The target is an RRM domain-containing protein from Pseudomonadota, and the sequence shown may be a single domain of it. The binder is an antibody Fv, with a heavy-chain variable domain (HC) and a light-chain variable domain (LC).

Target sequence: MLNRLAKLNSEDEIKQLIHQTLSTFGGVESIHIFQPTSDNPQRIALATMSNMEQASQVSNSLGLRAFGHKSLIIPLLRPDI

Starting binder sequence: VH: QVQLVQSGAEVKKPGSSVKVSCKASGGSFSSDVVSWVRQAPGQGLEWMGWILSYVDLTNYAQKFQGRVIITADESSNTAYMELNSLKSEDTAVYYCAKQEHYKDSNGNYYSNRAFDIWGQGTMVTVSS VL: DIVLTQTPLSLPVSLGDQASISCRSSQSLLLSDGNNYLHWYLQKPGQSPKLLIYKASNRFSGVPDRFSGSGSGTDFTLKISRVEAEDLGVYFCSQSTYGSPYTFGAGTKLELK

Predicted starting complex, target first:
């Protein structure tokens, strides 16, 4: 997943790939993209699953960091930086 | 509409392997989930596993872990299921089935996680 | 694994009867998105299964309105208001709540008396 995300430029395409991938494990409640700041230069997507067990399965299968009970942190890399 | 066309019937000996193909026609399944489900004669349905080919993710039912290999070839729109170390209990019709993705009014993709489209089935007979 | 228990396993009917099939789950299938990830399939003799009802109550495209699904949580029902000959076969409930494993009920054979 992360390698394919790195090739995408549009937020619609990024959300589409994340949603398609995560919907395999269960319901996706939301995907929010956070822009870099001076204190946090990494662009991330925060994906929230409808259930804690589904989020755990995603975390284990994709190696993503958990955020809270139902959310996952997805690093977004810019290929030109 | 996408159609799933499977390879033909096979007769195998115990201890051998089988590889069943499932080709999508009239569209692509590279962005969709493909599952394999089997049905022993006169019995119910048993899910074996799925693949999400564009990110090379697989998930197997625990019963088949270590014996089943599910793969896909995006360029040919074909998924494969290989079952190793065959036993007589593996005699069944093997189906491929696809979960469609849809777009809501906000442009977000969703899945009903149901098997919307089924292949015609492949009979695999395991006998000495 | 989530166990689905179908009742009855065999349902003899006459054409024109109302039919009712139950599916009970060992765990709730209702998620916080408000959906129940319970589906119904019909397998006619010699055919692949076909999707009838998805997410407890939604008829799939092309499914006649004599088919209806209801229920939430752990108890689900498929109803056929007037059985026709083309409705004969084996009905399966299925769940896809957590991405893995997917499980099926044992099936209910709808057959003529």
């Amino acid at each position: 997943m992360l390698n394919r995300l790195a090739k995408l430029n549009s937020e619609d395409e990024i959300k589409q790939l994340i949603h398609q991938t995560l919907s395999t494990f269960g319901g996706v409640e939301s995907i929010h993209i956070f822009q870099p700041t001076s204190d946090n230069p990494q662009r991330i997507a925060l994906a929230t699953m409808s259930n804690m067990e589904q989020a755990s399965q995603v975390s284990n299968s994709l190696g993503l960091r958990a955020f809270g009970h139902k959310s996952l942190i997805i690093p977004l890399l810019r290929p030109d930086i | 509409q996408v159609q799933l066309v499977q390879s033909g019937a096979e007769v195998k000996k115990p201890g051998s392997s089988v590889k069943v193909s499932c080709k999508a026609s009239g569209g692509s399944f590279s962005s969709d989930v493909v599952s394999w489900v089997r049905q022993a004669p006169g019995q119910g349905l048993e899910w074996m596993g799925w693949i999400l080919s564009y990110v090379d993710l697989t998930n197997y039912a625990q019963k088949f872990q270590g014996r089943v290999i599910i793969t896909a070839d995006e360029s040919s729109n074909t998924a494969y299921m290989e079952l190793n170390s065959l036993k007589s209990e593996d005699t069944a019709v093997y189906y491929c089935a696809k979960q469609e993705h849809y777009k809501d009014s906000n442009g977000n993709y969703y899945s009903n996680r149901a098997f919307d489209i089924w292949g015609q089935g492949t009979m695999v007979t395991v006998s000495s | 694994d989530i166990v689905l228990t179908q009742t009855p396993l065999s349902l003899p009917v006459s054409l024109g009867d109302q039919a009712s099939i139950s599916c009970r789950s060992s765990q709730s299938l209702l998620l916080s998105d408000g959906n129940n990830y319970l589906h119904w399939y019909l397998q006619k003799p010699g055919q692949s299964p076909k999707l009838l009802i998805y997410k407890a109550s939604n008829r799939f495209s092309g499914v006649p309105d004599r088919f209806s699904g209801s229920g939430s949580g752990t108890d689900f029902t498929l109803k056929i208001s007037r059985v026709e000959a083309e409705d004969l076969g084996v009905y399966f409930c299925s769940q896809s709540t957590y991405g893995s494993p997917y499980t099926f009920g044992a099936g209910t054979k709808l057959e003529l008396k």

Residues are numbered sequentially along each chain, not by an antibody scheme. The structures here, and the verdicts on whether binding rises, falls or holds, come from computation and not from experiment.

The site is mostly helical and rich in polar side chains. One stretch runs from the target's Q16 to F25 and leads into a loop at G26 and G27; another runs from E53 to L62, next to a loop at S50 and N51. M1 and R4 lie at the edge. In the starting design, HC mainly covers the first stretch, while LC reaches the second and its neighboring loop.

What happens if four CDR positions change at once: HC V33L, HC Y109H, LC S32Y and LC Y98W? HC V33 packs against the target's T24, and HC Y109 against Q16 and Q20, with a backbone hydrogen bond to H19. LC S32 hydrogen-bonds to the backbone of S50, and LC Y98 lies against E53 and Q54. This design is predicted to weaken binding, so the starting design remains the best design so far. The model gives no reliable placement for the new side chains, so their contacts can't be read. Three of the four are larger than what they replace, and crowding is one possible reason.

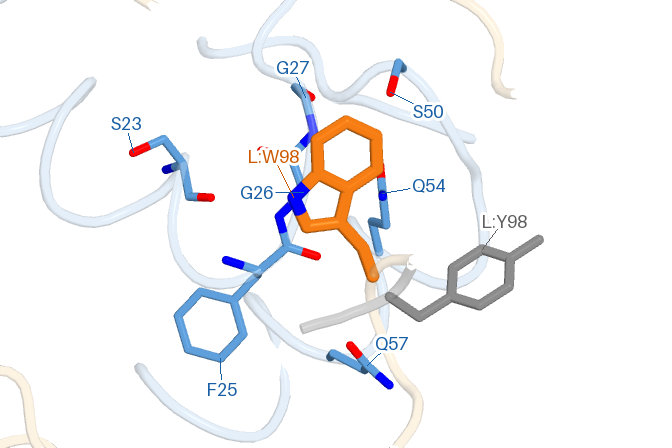
LC Y98W laid onto the earlier design's pose, with the old side chain in gray, the new one in orange and the target's S23, F25, G26, G27, S50, Q54 and Q57 in blue. Only one of the repeated predictions is pictured each time, with dashes for its possible hydrogen bonds; the discussion ignores those that don't recur across predictions.

Now consider HC N108L, HC S111F, LC L31D and LC Y98S. At the start, HC N108 has no steady contact, HC S111 only grazes the target's S23, LC L31 packs against N51, and LC Y98 covers E53 and Q54. Do these mutations help together? Computed binding goes up, and all four are carried forward. L108 now packs against K15, Q16 and H19. F111 packs against Q20 and T24, and its backbone hydrogen-bonds to S23. D31 hydrogen-bonds to S50 and Q54, while S98 makes only slight contacts. Some contacts from HC V33 and HC H101 disappear. The gain probably owes something to the larger apolar surface on HC, but the four mutations can't be credited separately.

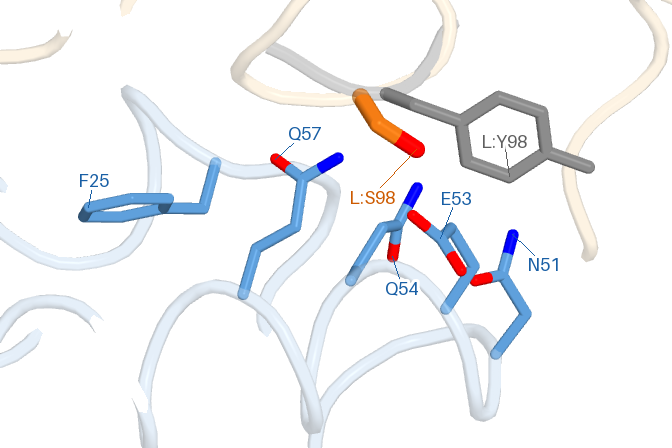
LC Y98S with the target's F25, N51, E53, Q54 and Q57.

Two of those positions change again: HC L108N restores the starting residue, and LC D31H tries a new one. L108 is packing against the target's K15, Q16 and H19, and D31 is hydrogen-bonding to S50 and Q54. How much depends on this pair? A great deal, it seems: the design is far inferior by the score, and the best design so far keeps L108 and D31. Neither replacement has a dependable modelled position. Polar asparagine probably can't replace leucine's apolar packing, though the histidine may share the blame.

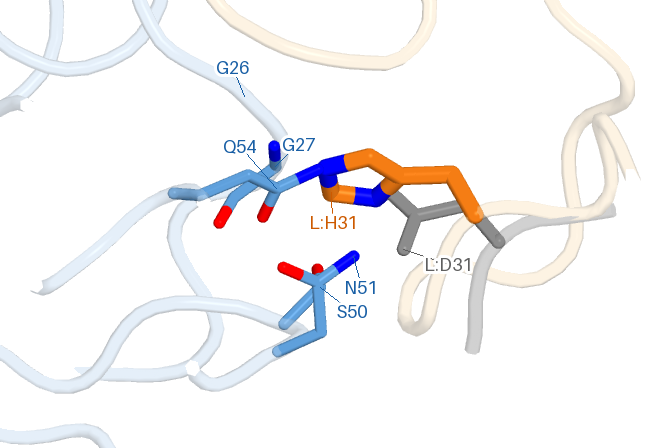
LC D31H laid onto the earlier design's pose, with the target's G26, G27, S50, N51 and Q54.

Could larger side chains fit where the loops contact the target through their backbones? HC G107L and LC S100D test this. The backbone of G107 hydrogen-bonds to the target's Q16, and that of S100 to Q57. Together, the mutations are predicted to weaken binding severely, and neither is kept. The new contacts can't be resolved with confidence. Glycine has no side chain, so leucine's bulk may disturb the HC loop, but the added charge at LC 100 could also contribute.

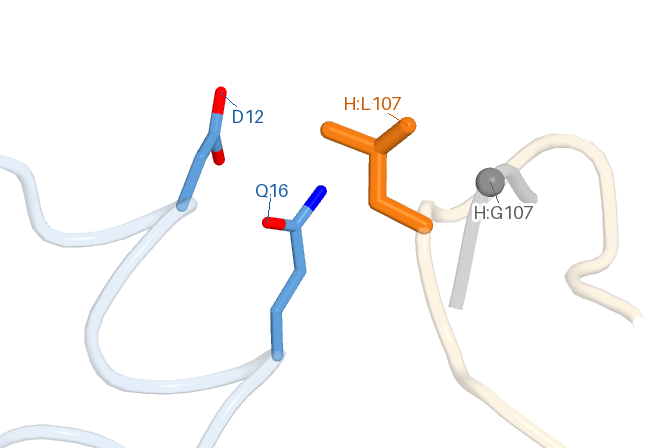
HC G107L with the target's D12 and Q16.

What about a lone mutation, LC G99L? G99 shares a backbone-to-backbone hydrogen bond with the target's F25, and its backbone also bonds to Q57. Computed binding goes down sharply, and G99 stays. Here nothing else changes, so the loss belongs to this mutation. Leucine has no trustworthy placement, but its bulk probably doesn't fit where glycine lies so close to the target.

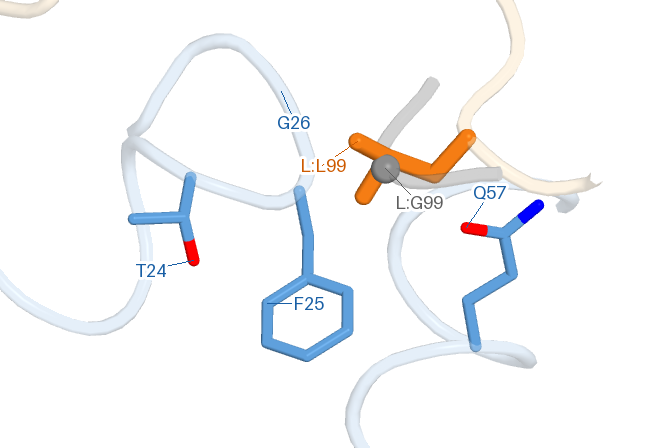
LC G99L laid onto the earlier design's pose, with the target's T24, F25, G26 and Q57.

The next design combines HC D104L, HC Y109A, HC Y110W and LC S98T. D104 grazes the target's H19, and Y110 grazes H19 and S23. Y109 packs against Q16 and Q20 and makes backbone hydrogen bonds to H19 and Q20. S98 lightly touches F25, E53, Q54 and Q57. Which way does the balance tip? By the score, this design is much inferior to the best design so far, which is left unchanged. None of the four new side chains can be placed confidently. Replacing Y109 with alanine removes a large aromatic surface, a likely part of the loss, though the other three can't be cleared.

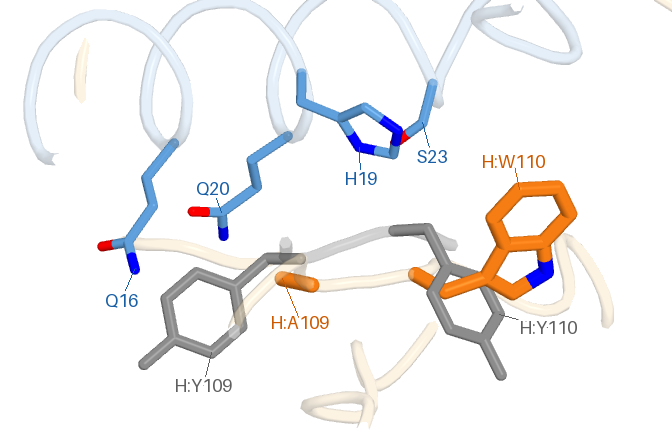
HC Y109A and HC Y110W laid onto the earlier design's pose, with the target's Q16, H19, Q20 and S23.

HC F111L and HC R113F both alter the third heavy-chain loop. F111 packs against the target's Q20 and T24, with a backbone hydrogen bond to S23. R113 uses its side chain to hydrogen-bond to the backbones of S23 and G26, and it packs against T24 and G26. Is one apolar side chain as good as another here, and can an aromatic ring stand in for arginine? The pair is predicted to weaken binding by a wide margin and is dropped. The model offers no firm new contacts. Phenylalanine's side chain can't make arginine's hydrogen bonds, which may explain part of the fall; the share due to F111L is unknown.

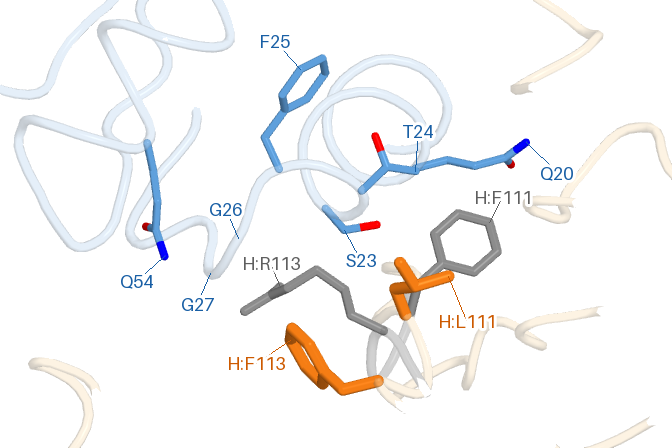
HC F111L and HC R113F with the target's Q20, S23, T24, F25, G26, G27 and Q54.

Do residues with only light contacts matter? HC N59T and LC Y102F probe two of them: N59 brushes the target's F25 and Q57, and Y102 brushes T24. Computed binding goes down, though not drastically, and both original residues stay. T59 now brushes F25 and S61, while F102 has no steady contact. HC Y54 also loses a hydrogen bond to the backbone of T21. Losing polar groups may play a part, but these small changes don't fully explain the result.

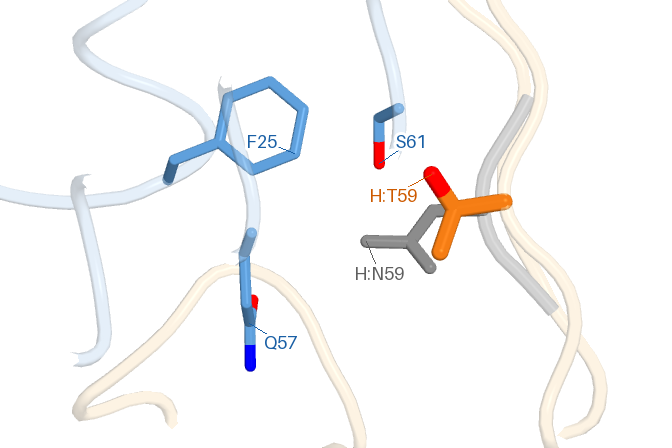
HC N59T with the target's F25, Q57 and S61.

HC A114V is a single mutation at a residue with no steady target contact. Can it matter at all? The design is superior by the score, and V114 joins the best design so far. V114 doesn't touch the target either. Elsewhere, HC D104 gains a hydrogen bond to the target's H19 and the backbone of HC Y109 gains one to Q16, while the backbone of HC S31 loses one to Q20. The benefit is presumably indirect, but the contacts don't show how it arises.

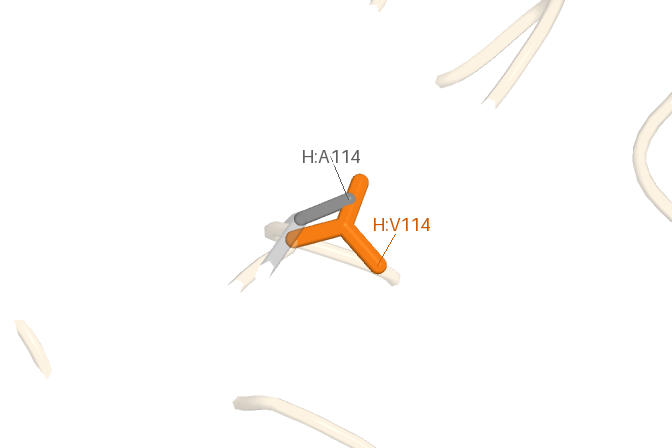
HC A114V, with no target residue close enough to be drawn.

HC H101R and HC Y109W come next. H101 hydrogen-bonds to the target's Q20 and packs against it, while Y109 packs against Q16 and has a backbone hydrogen bond to it. Would a longer, charged side chain and a larger ring change the picture? This pair is predicted to strengthen binding, and both mutations are carried forward. R101 and W109 keep the same listed contacts as their predecessors, and HC Y54 gains a hydrogen bond to Q20. Tryptophan's larger aromatic surface may help, but the two mutations aren't separated.

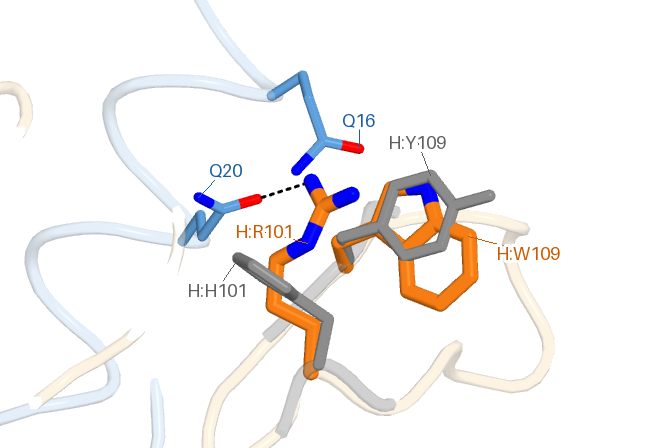
HC Y109W and HC H101R with the target's Q16 and Q20.

Through its backbone, LC T97 hydrogen-bonds to the target's Q54. Does LC T97Y, tested alone, improve on that? Computed binding stays about level, so T97 is retained. Y97 keeps the backbone bond and adds both packing and a hydrogen bond to N51, while HC W109 now packs against Q20. The extra contacts bring no predicted gain, and nothing in the modelled interface shows what offsets them.

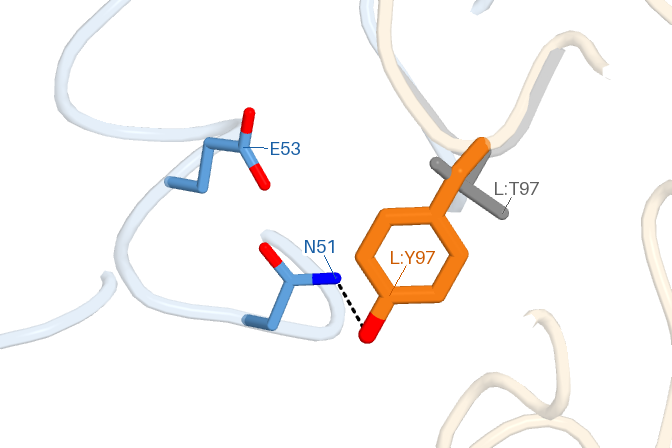
LC T97Y with the target's N51 and E53.

What if four adopted positions return to their starting residues, through HC R101H, HC L108N, HC W109Y and LC S98Y? R101 bonds to and packs against the target's Q20, L108 packs against Q16 and H19, and W109 packs against Q16 with its backbone bond. S98 makes only light contacts with F25, E53, Q54 and Q57. The design is far inferior by the score, and the reversals are rejected. No new contact can be read with confidence. Losing apolar leucine and the larger tryptophan ring probably costs packing, but the individual shares remain unknown.

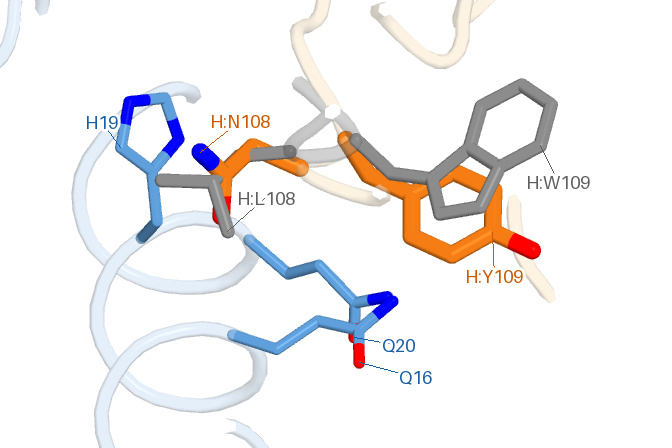
HC W109Y and HC L108N with the target's Q16, H19 and Q20.

Next come HC V55D and LC S100I. V55 packs against the target's M1, and the backbone of S100 hydrogen-bonds to Q57. Is a charge welcome beside M1, or an apolar side chain beside Q57? Together they are predicted to weaken binding, so V55 and S100 stay. D55 now hydrogen-bonds to the backbone of M1, and I100 packs against Q57 in place of the former bond. HC V33 and HC L52 gain packing against T24, while HC R113 loses packing against F25. Aspartate is probably a poorer partner than valine for apolar methionine, though S100I may contribute too.

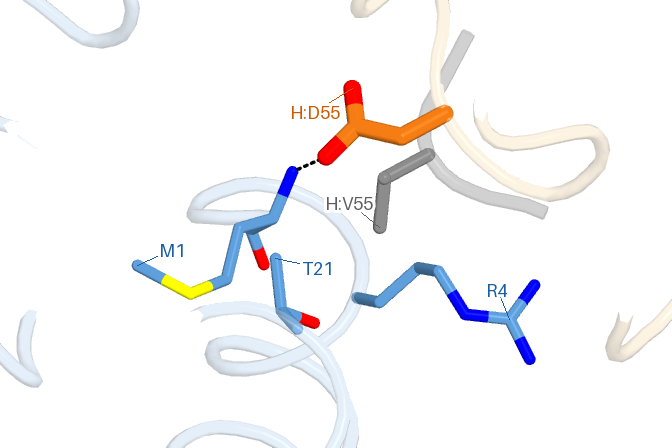
HC V55D with the target's M1, R4 and T21.

HC N59F, HC R101L, HC F111W and LC D31P make up another group of four. N59 brushes the target's F25 and Q57; R101 bonds to and packs against Q20; F111 packs against Q20 and T24, with its backbone bond to S23; D31 hydrogen-bonds to S50 and Q54. Can larger or more apolar side chains take over? Computed binding goes down steeply, and none is adopted. Their modelled positions are too uncertain to interpret. Leucine and proline side chains can't hydrogen-bond as arginine and aspartate do, a plausible part of the loss.

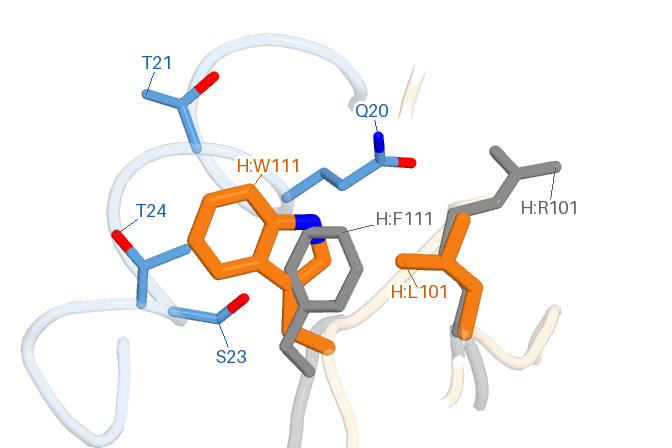
HC F111W and HC R101L laid onto the earlier design's pose, with the target's Q20, T21, S23 and T24.

HC G107N, LC D31Q, LC D33N and LC G99R are also tried together. G107 lightly touches the target's Q16, D31 bonds to S50 and Q54, D33 grazes S50, and G99 makes its backbone bonds to F25 and Q57. Do polar replacements fare well here? The design is predicted to weaken binding greatly, and the best design so far stands. The new side chains again lack a reliable placement. Arginine's bulk at LC 99 is a likely problem, but the other three mutations could also be harmful.

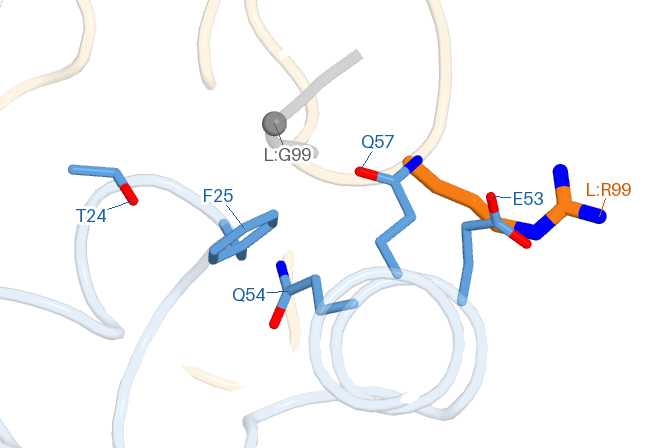
LC G99R laid onto the earlier design's pose, with the target's T24, F25, E53, Q54 and Q57.

The overall best is therefore the design that adopted HC H101R and HC Y109W. It also carries HC N108L, HC S111F, HC A114V, LC L31D and LC Y98S, and it is far superior to the starting design by the score.

Final binder sequence: VH: QVQLVQSGAEVKKPGSSVKVSCKASGGSFSSDVVSWVRQAPGQGLEWMGWILSYVDLTNYAQKFQGRVIITADESSNTAYMELNSLKSEDTAVYYCAKQERYKDSNGLWYFNRVFDIWGQGTMVTVSS VL: DIVLTQTPLSLPVSLGDQASISCRSSQSLLDSDGNNYLHWYLQKPGQSPKLLIYKASNRFSGVPDRFSGSGSGTDFTLKISRVEAEDLGVYFCSQSTSGSPYTFGAGTKLELK

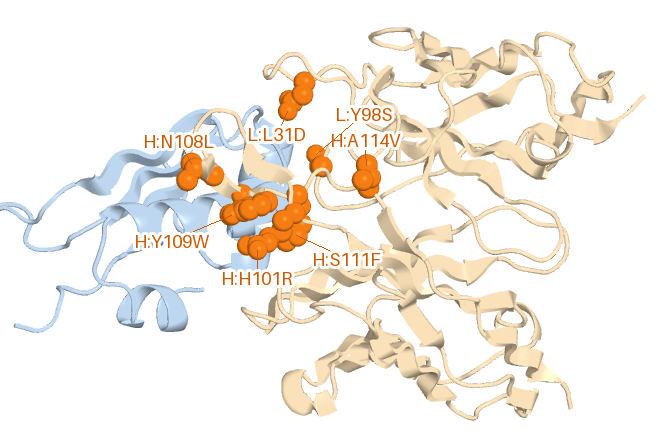
The whole final complex, with the target in pale blue, the binder in pale orange and the side chains that differ from the start shown as orange spheres.

What does this target want from a binder? Along its Q16 to T24 stretch, the predictions favor a third heavy-chain loop that mixes apolar bulk with polar reach: leucine at HC 108, tryptophan at 109, phenylalanine at 111, and arginine at 101 and 113. Histidine and alanine at 109 both appear in weaker designs, as do leucine and tryptophan at 111, although always alongside other mutations. HC V55 suits M1 better than aspartate does, with the same caution. HC Y54, never mutated, links R4, L17, Q20 and T21 in the final model.

On LC, the predictions favor aspartate at 31, facing S50 and Q54; histidine, proline and glutamine there all occur in much weaker designs, but never alone. S32 hydrogen-bonds to E29 and the S50 backbone, and a small serine at 98 belongs to the best design. LC G99 is the clearest position to protect, because G99L by itself is predicted to weaken binding sharply. HC G107 also seems best left as glycine, though its two replacements were tested only in combinations.

The predictions favor avoiding bulk where glycine's backbone meets the target, and keeping side chains that hydrogen-bond to it. They also caution against judging a mutation by contact alone: HC A114V is predicted to help without touching the target, while LC T97Y adds contacts without a predicted gain.